Student: The target is a cupin from Nocardia, possibly a single domain of the protein. Its sequence is MSQTPIDLFDSGLHFRPDGNVRAGERRMSTGSDGWQLATFHVETNADVHADHWEVHPSSEEAVCCLSGAMRLYLRPEHPGDDETMVHLTSGTAYVVPRGRWHRIELDQPSDIMSIGLRGGTRREPVARSVAE

The starting binder, a nanobody, is EVQLVESGGGLVQPGGSLRLSCAASGRTFSLYEMGWFRQAPGQEREFVALIRTRGGKTDYSDSAKGRFTISRDNAKNTVYLQMNSLKPEDTGVYFCAADDLVSWADNYWGQGTQVTVSS

Predicted structure:
């Protein structure tokens, strides 16, 4: 790693199983093992895919709010369960359990840090407005 | 959901040029890392070029450096690959790819566009 600080909004971090940490690694060029950290600035609900649920069957995901404010929703697992909603504000994080469908809505422009393992993630649209 | 549609492929002589386009729809394009990959028959898909989300920082495979240029137009939700000095070894199906850094989902892939470099 160079002596220059890493701009996390330009590069992610990759925490390799051998204990090494790398930055600037291209996510698209190769599959990689180990945990990854990505940071992004978001302005709108479209930026965070508020219209889709997402699930990570291979790992938990830490969702961290570095600045701003947002709501994280966990989809009910069983009929009759209450929807879980978590407020995230600057300096807070929520660890999404493995296999739980979740989505985010923004209350204001935010900086998000997400930590997880790549692999097997699926998405579903939030329920359609017409029975289909 | 993001759909990627490649265009601009074709038959070209060695030393020639082609410009590939990849139109993206359905999502905030500026948050995607965009890339081009290619695949010859019977071979694995190989990396050609990528362009990052913010500053247009780019990276290229060794075979593409100096000959290919990736660029993006965020207003048009389009990424381009300018291919110059084409060689027969560049023949293959070229795929556009999008990696949504907000999500840990696998890359989105286009259906590909054929590039054939032959005399």
């Amino acid at each position: 790693m160079s002596q220059t600080p890493i701009d996390l909004f330009d590069s992610g971090l990759h925490f390799r199983p051998d204990g090494n940490v790398r930055a600037g690694e291209r996510r698209m060029s190769t599959g990689s093992d180990g945990w990854q950290l990505a940071t992004f600035h978001v302005e709108t609900n479209a930026d965070v895919h508020a219209d889709h649920w997402e699930v990570h069957p291979s790992s938990e995901e830490a969702v961290c709010c570095l600045s701003g404010a947002m709501r994280l929703y966990l989809r009910p697992e069983h009929p009759g369960d209450d929807e879980t909603m978590v407020h995230l504000t600057s300096g807070t994080a929520y660890v999404v359990p493995r296999g739980r469908w979740h989505r985010i809505e923004l209350d204001q422009p935010s900086d998000i840090m997400s930590i997880g393992l790549r692999g097997g993630t699926r998405r579903e649209p939030v329920a359609r407005s017409v029975a289909e | 959901e993001v759909q990627l549609v490649e265009s601009g492929g074709g038959l070209v002589q060695p030393g020639g040029s082609l410009r590939l386009s990849c139109a993206a729809s359905g999502r905030t394009f500026s948050l995607y890392e965009m890339g081009w990959f290619r695949q010859a028959p019977g071979q694995e898909r190989e990396f050609v070029a990528l362009i990052r989300t913010r500053g247009g920082k780019t990276d290229y495979s060794d075979s593409a450096k100096g000959r290919f240029t990736i660029s993006r137009d965020n207003a048009k939700n389009t990424v381009y690959l300018q291919m110059n000095s084409l060689k027969p070894e560049d023949t293959g199906v070229y795929f556009c790819a999008a990696d949504d850094l907000v999500s840990w989902a696998d890359n989105y892939w286009g259906q590909g566009t054929q590039v054939t470099v032959s005399s």

Where does it sit?

Tutor: Numbering each chain sequentially, CDR3 places W104 in a pocket lined by the target's H56, E61, S114 and I115, while CDR1 meets the target's short helix around D47. Every structure here, and every rise, fall or tie, is a computational estimate rather than a measurement. Each mutant is built on the incumbent, the best design so far.

Student: Take A105G in CDR3. The alanine rests on target T121, and its backbone hydrogen-bonds to target R118.

Tutor: The mutant ranks about level and is not kept. Glycine loses the T121 contact but retains the backbone bond, so the methyl group seems dispensable.

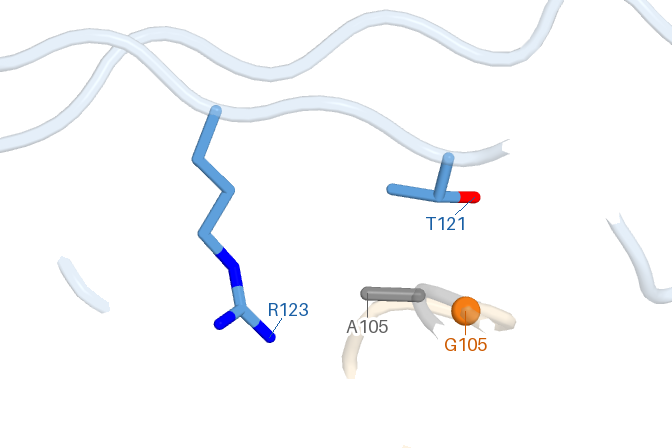
A105G near target T121 and R123, with the old side chain gray, the new one orange and target residues blue. Only one of the repeated predictions is pictured each time, with dashes for its possible hydrogen bonds; some don't hold up in repeat predictions, and the text doesn't count them.

Student: And D106Y? This CDR3 aspartate only grazes target R118, G119 and G120.

Tutor: It ranks lower, and its placement is uncertain. A bulky ring may fit poorly against that loop.

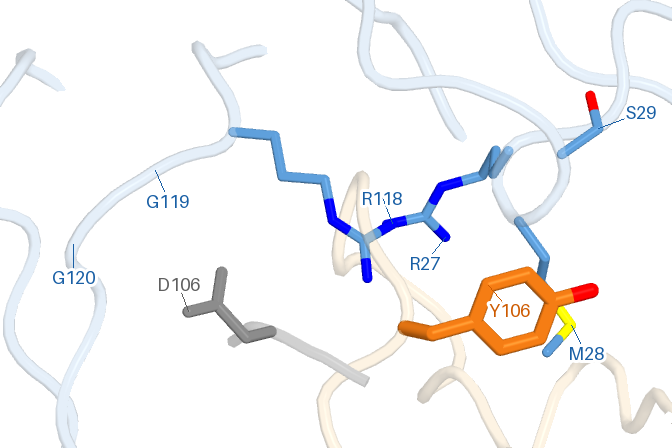
D106Y laid onto the earlier pose, near target R118, G119 and G120.

Student: What about G35R in CDR1, where glycine just brushes target M28?

Tutor: That is a far poorer predicted binder, with no reliable pose. There is probably too little room for a side chain.

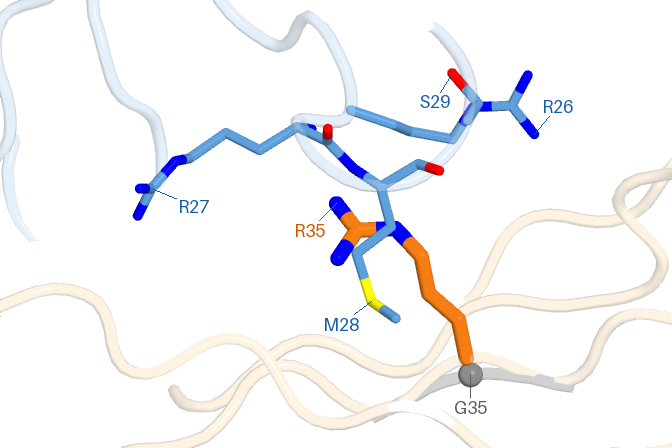
G35R laid onto the earlier pose, near target R27 and M28.

Student: N107 in CDR3 lies against target M28 and hydrogen-bonds to target R118. How does N107P fare?

Tutor: It comes out ahead in the prediction and becomes the incumbent. Proline gives up the hydrogen bond but presses against both residues. Its nonpolar ring probably suits methionine, and may stiffen the loop.

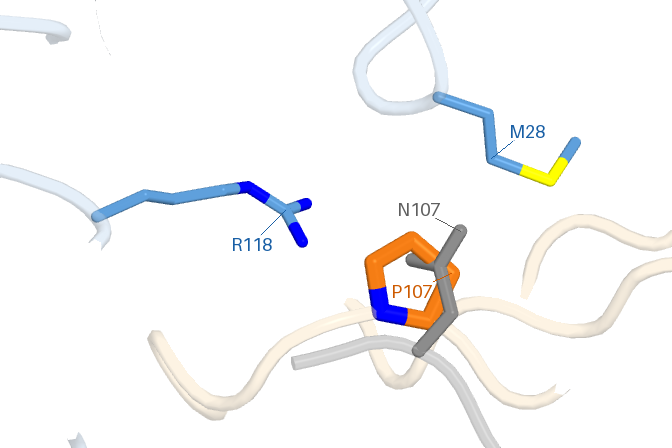
N107P beside target M28 and R118.

Student: D100 in CDR3 forms a salt bridge with target R123 and hydrogen bonds to target H49 and R27. What does D100F do?

Tutor: The mutant ranks lower. Phenylalanine lies against target D47 and H49, but those polar links vanish, and the packing apparently cannot replace them.

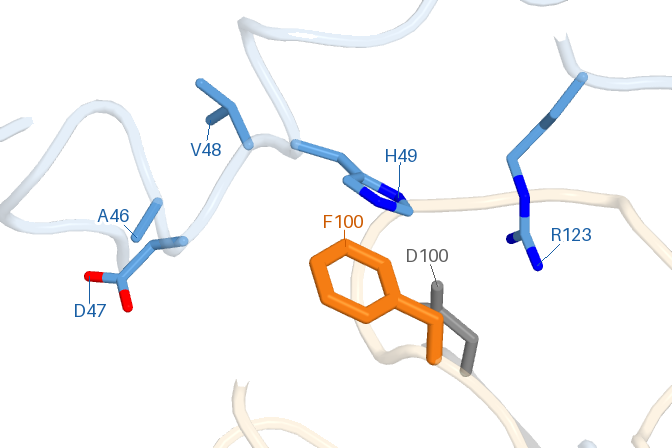
D100F near target D47, H49 and R123.

Student: Consider R54K in CDR2. Arginine here pairs with target D47 and hydrogen-bonds to the backbone of target H41.

Tutor: It falls behind in the prediction. Lysine keeps the charge but holds no lasting contact, suggesting that arginine's broad, hydrogen-bonding tip matters.

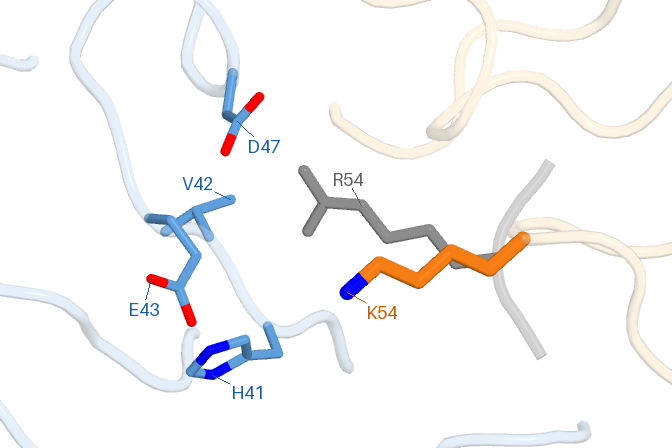
R54K near target H41 and D47.

Student: What of S103N in CDR3? Serine hydrogen-bonds to target E54 and, through its backbone, to target R27.

Tutor: That gives a poorer predicted binder. Asparagine still bonds to E54 and adds contact with target H49, but the neighboring binder W104 loses its links to target E54 and G116. The extra bulk may unsettle the tryptophan.

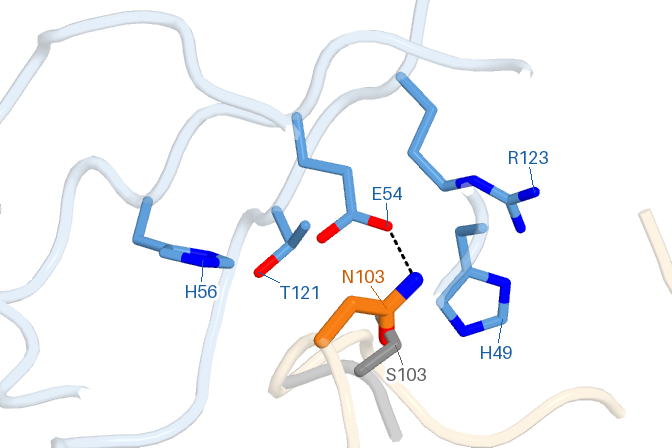
S103N near target H49 and E54.

Student: R52 in CDR2 touches target D10 and hydrogen-bonds to the backbone of target F9. What happens with R52N?

Tutor: It ranks higher and takes over as incumbent, carrying P107 along. Asparagine bonds to the D10 backbone and lies against target E25, while binder E33 and D100 gain hydrogen bonds to target R26. The shorter side chain may let that target loop settle closer.

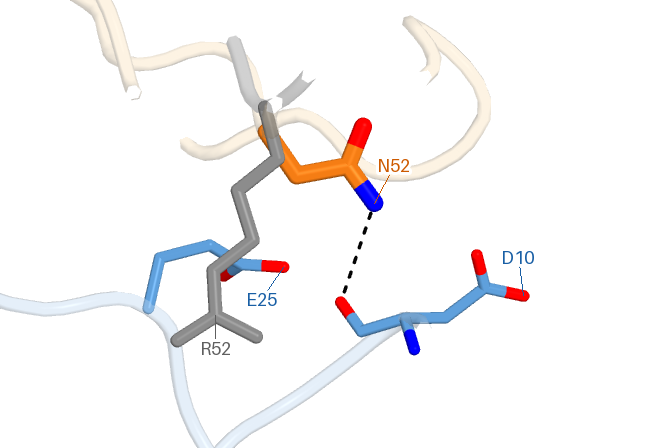
R52N near target D10 and E25, with the old binder laid onto the new pose.

Student: So E33 in CDR1 now touches target E25 and bonds to the backbone of target R26. What about E33R?

Tutor: The mutant comes out far behind in the prediction. Arginine only skims target R26 and M28, and binder D100 and L101 lose their backbone bonds to R26. Despite the acidic E25 nearby, a long positive side chain seems to disrupt this network.

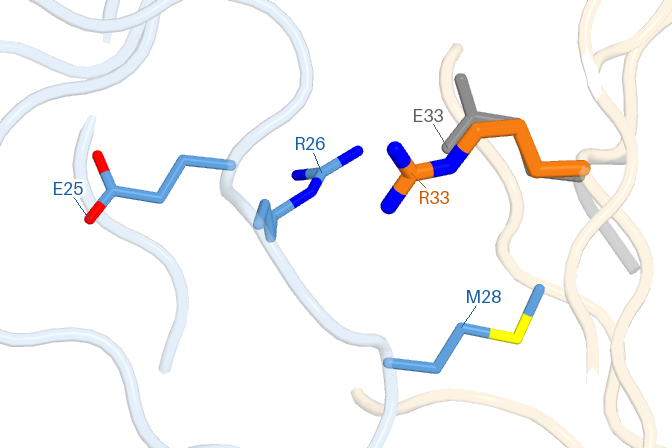
E33R near target E25, R26 and M28.

Student: And L31S in CDR1, where leucine leans on target D47?

Tutor: It ranks much lower. Serine makes no persistent contact, and binder E33 and N52 lose touch with target E25. Leucine's bulk probably braces the surrounding interface.

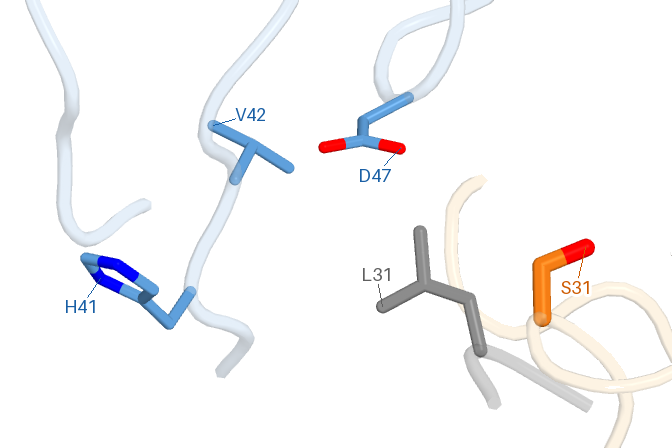
L31S near target H41, V42 and D47.

Student: P107 rests on target M28. How does P107S compare?

Tutor: It is a poorer predicted binder. Serine hydrogen-bonds to target R118, as asparagine does, but loses M28. Both comparisons suggest that proline's packing or rigidity outweighs that bond.

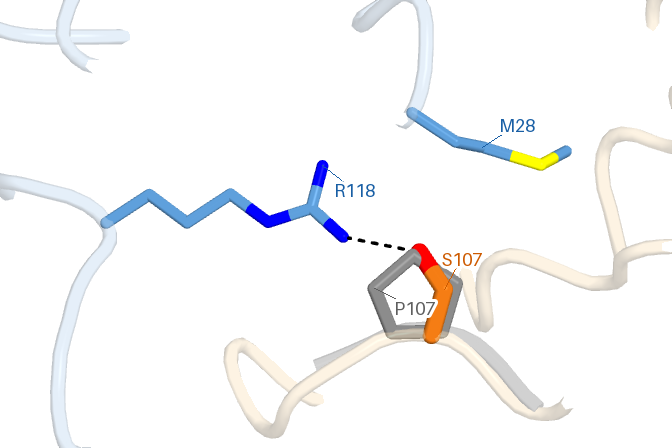
P107S beside target M28 and R118.

Student: D59 in CDR2 forms a salt bridge with target R27. What does D59E change?

Tutor: The ranking is essentially unchanged, and the incumbent stays. Glutamate loses the bridge and approaches the like-charged target E25. The contacts do not explain why this costs so little.

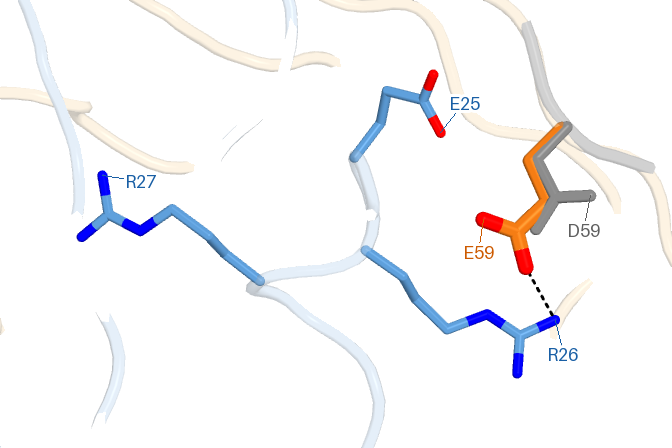
D59E near target E25 and R27.

Student: What about S103R? Serine now bonds to target E54 and, by its backbone, to target R26.

Tutor: That ranks far lower. Arginine lies against target H49, E54 and R123 without serine's hydrogen bonds. As with asparagine, size is a likely problem, here compounded by repulsion from R123.

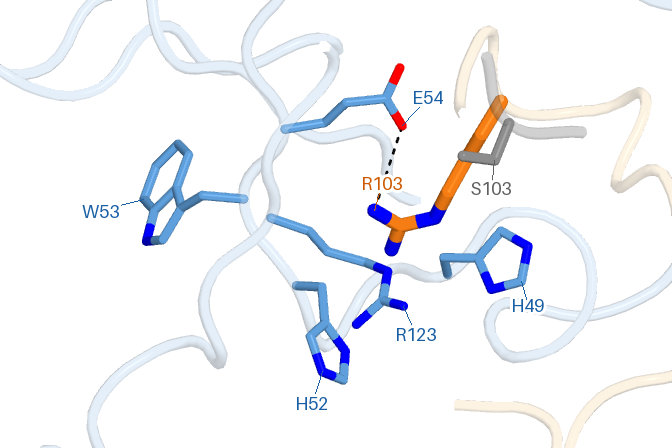
S103R near target H49, E54 and R123.

Student: L101 in CDR3 covers target A38 and F40, with a backbone bond to target R26. How about L101F?

Tutor: It comes out behind in the prediction. Phenylalanine keeps A38 but trades F40 and R26 for target R27, and binder E33 and D100 also lose their R26 bonds. The larger ring seems to shift the fit.

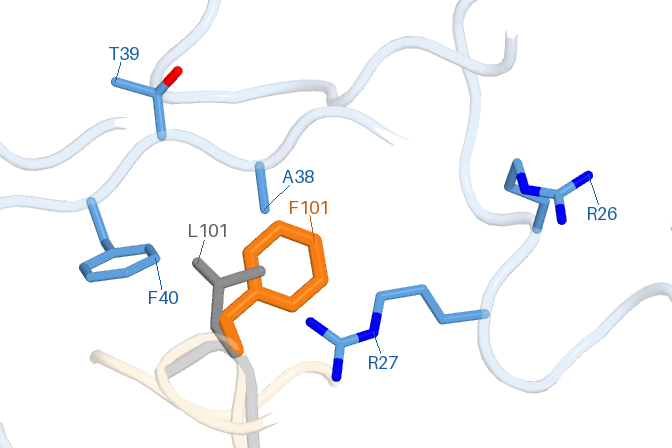
L101F near target R26, R27, A38 and F40.

Student: And G35S, at the glycine that lightly touches target M28?

Tutor: The mutant ranks lower. Serine only grazes target R27, and the binder's framework F37 loses M28. Together with the arginine result, this suggests that glycine leaves space the methionine needs.

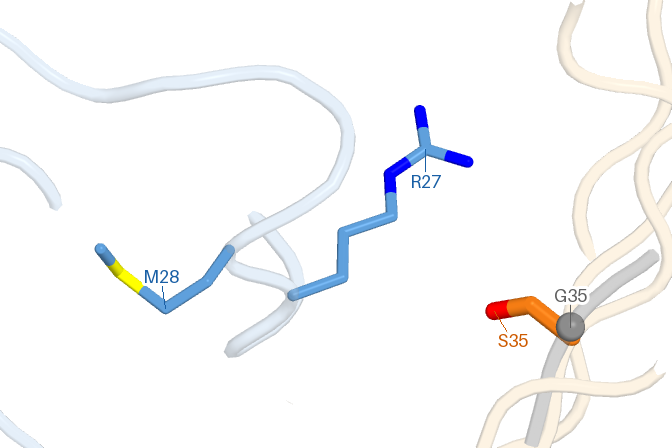
G35S near target R27 and M28.

Student: R54 now lies against target F9 and pairs with target D10. What does R54W do?

Tutor: It makes a poorer predicted binder. Tryptophan loses both contacts and merely brushes target H41. Like lysine, it apparently cannot match arginine's combination of charge and shape.

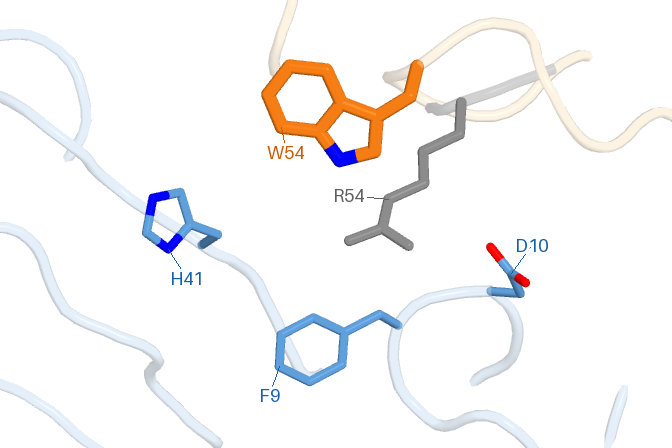
R54W near target F9, D10 and H41.

Student: Which design is best overall?

Tutor: The one carrying N107P and R52N. It ranks far higher than the start, with moderate confidence in its predicted interface. Its sequence is EVQLVESGGGLVQPGGSLRLSCAASGRTFSLYEMGWFRQAPGQEREFVALINTRGGKTDYSDSAKGRFTISRDNAKNTVYLQMNSLKPEDTGVYFCAADDLVSWADPYWGQGTQVTVSS

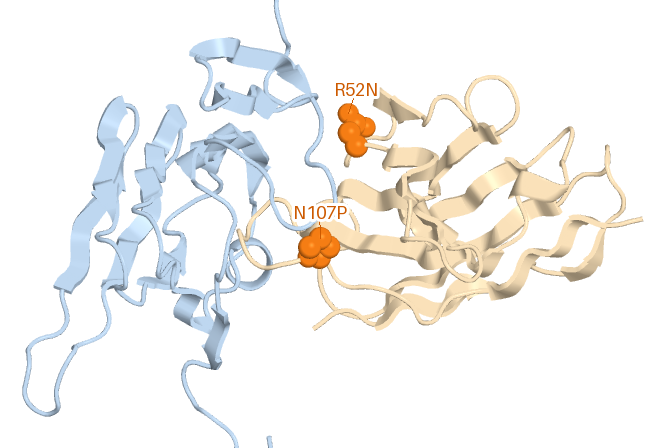
The final complex, with the target pale blue, the binder pale orange and the side chains that differ from the start as orange spheres.

Student: What does this target want from a binder?

Tutor: The modelled interface centers on binder W104 in its pocket, though no mutation tests that residue. Around it, the predictions favor a small polar S103 facing target E54, an aspartate at 100 bonding to target H49, and leucine at 101 over target A38 and F40. Along the target's E25 to M28 loop, they favor glutamate at binder position 33, a short asparagine at 52, glycine at 35 and proline at 107. They also favor leucine at 31 against target D47 and arginine at 54 near target D10.

Glycine at 105 and glutamate at 59 are tolerated. The predictions argue against aromatic replacements at 54, 100, 101 and 106, and most strongly against shrinking L31 to serine or placing arginine at 33, 35 or 103.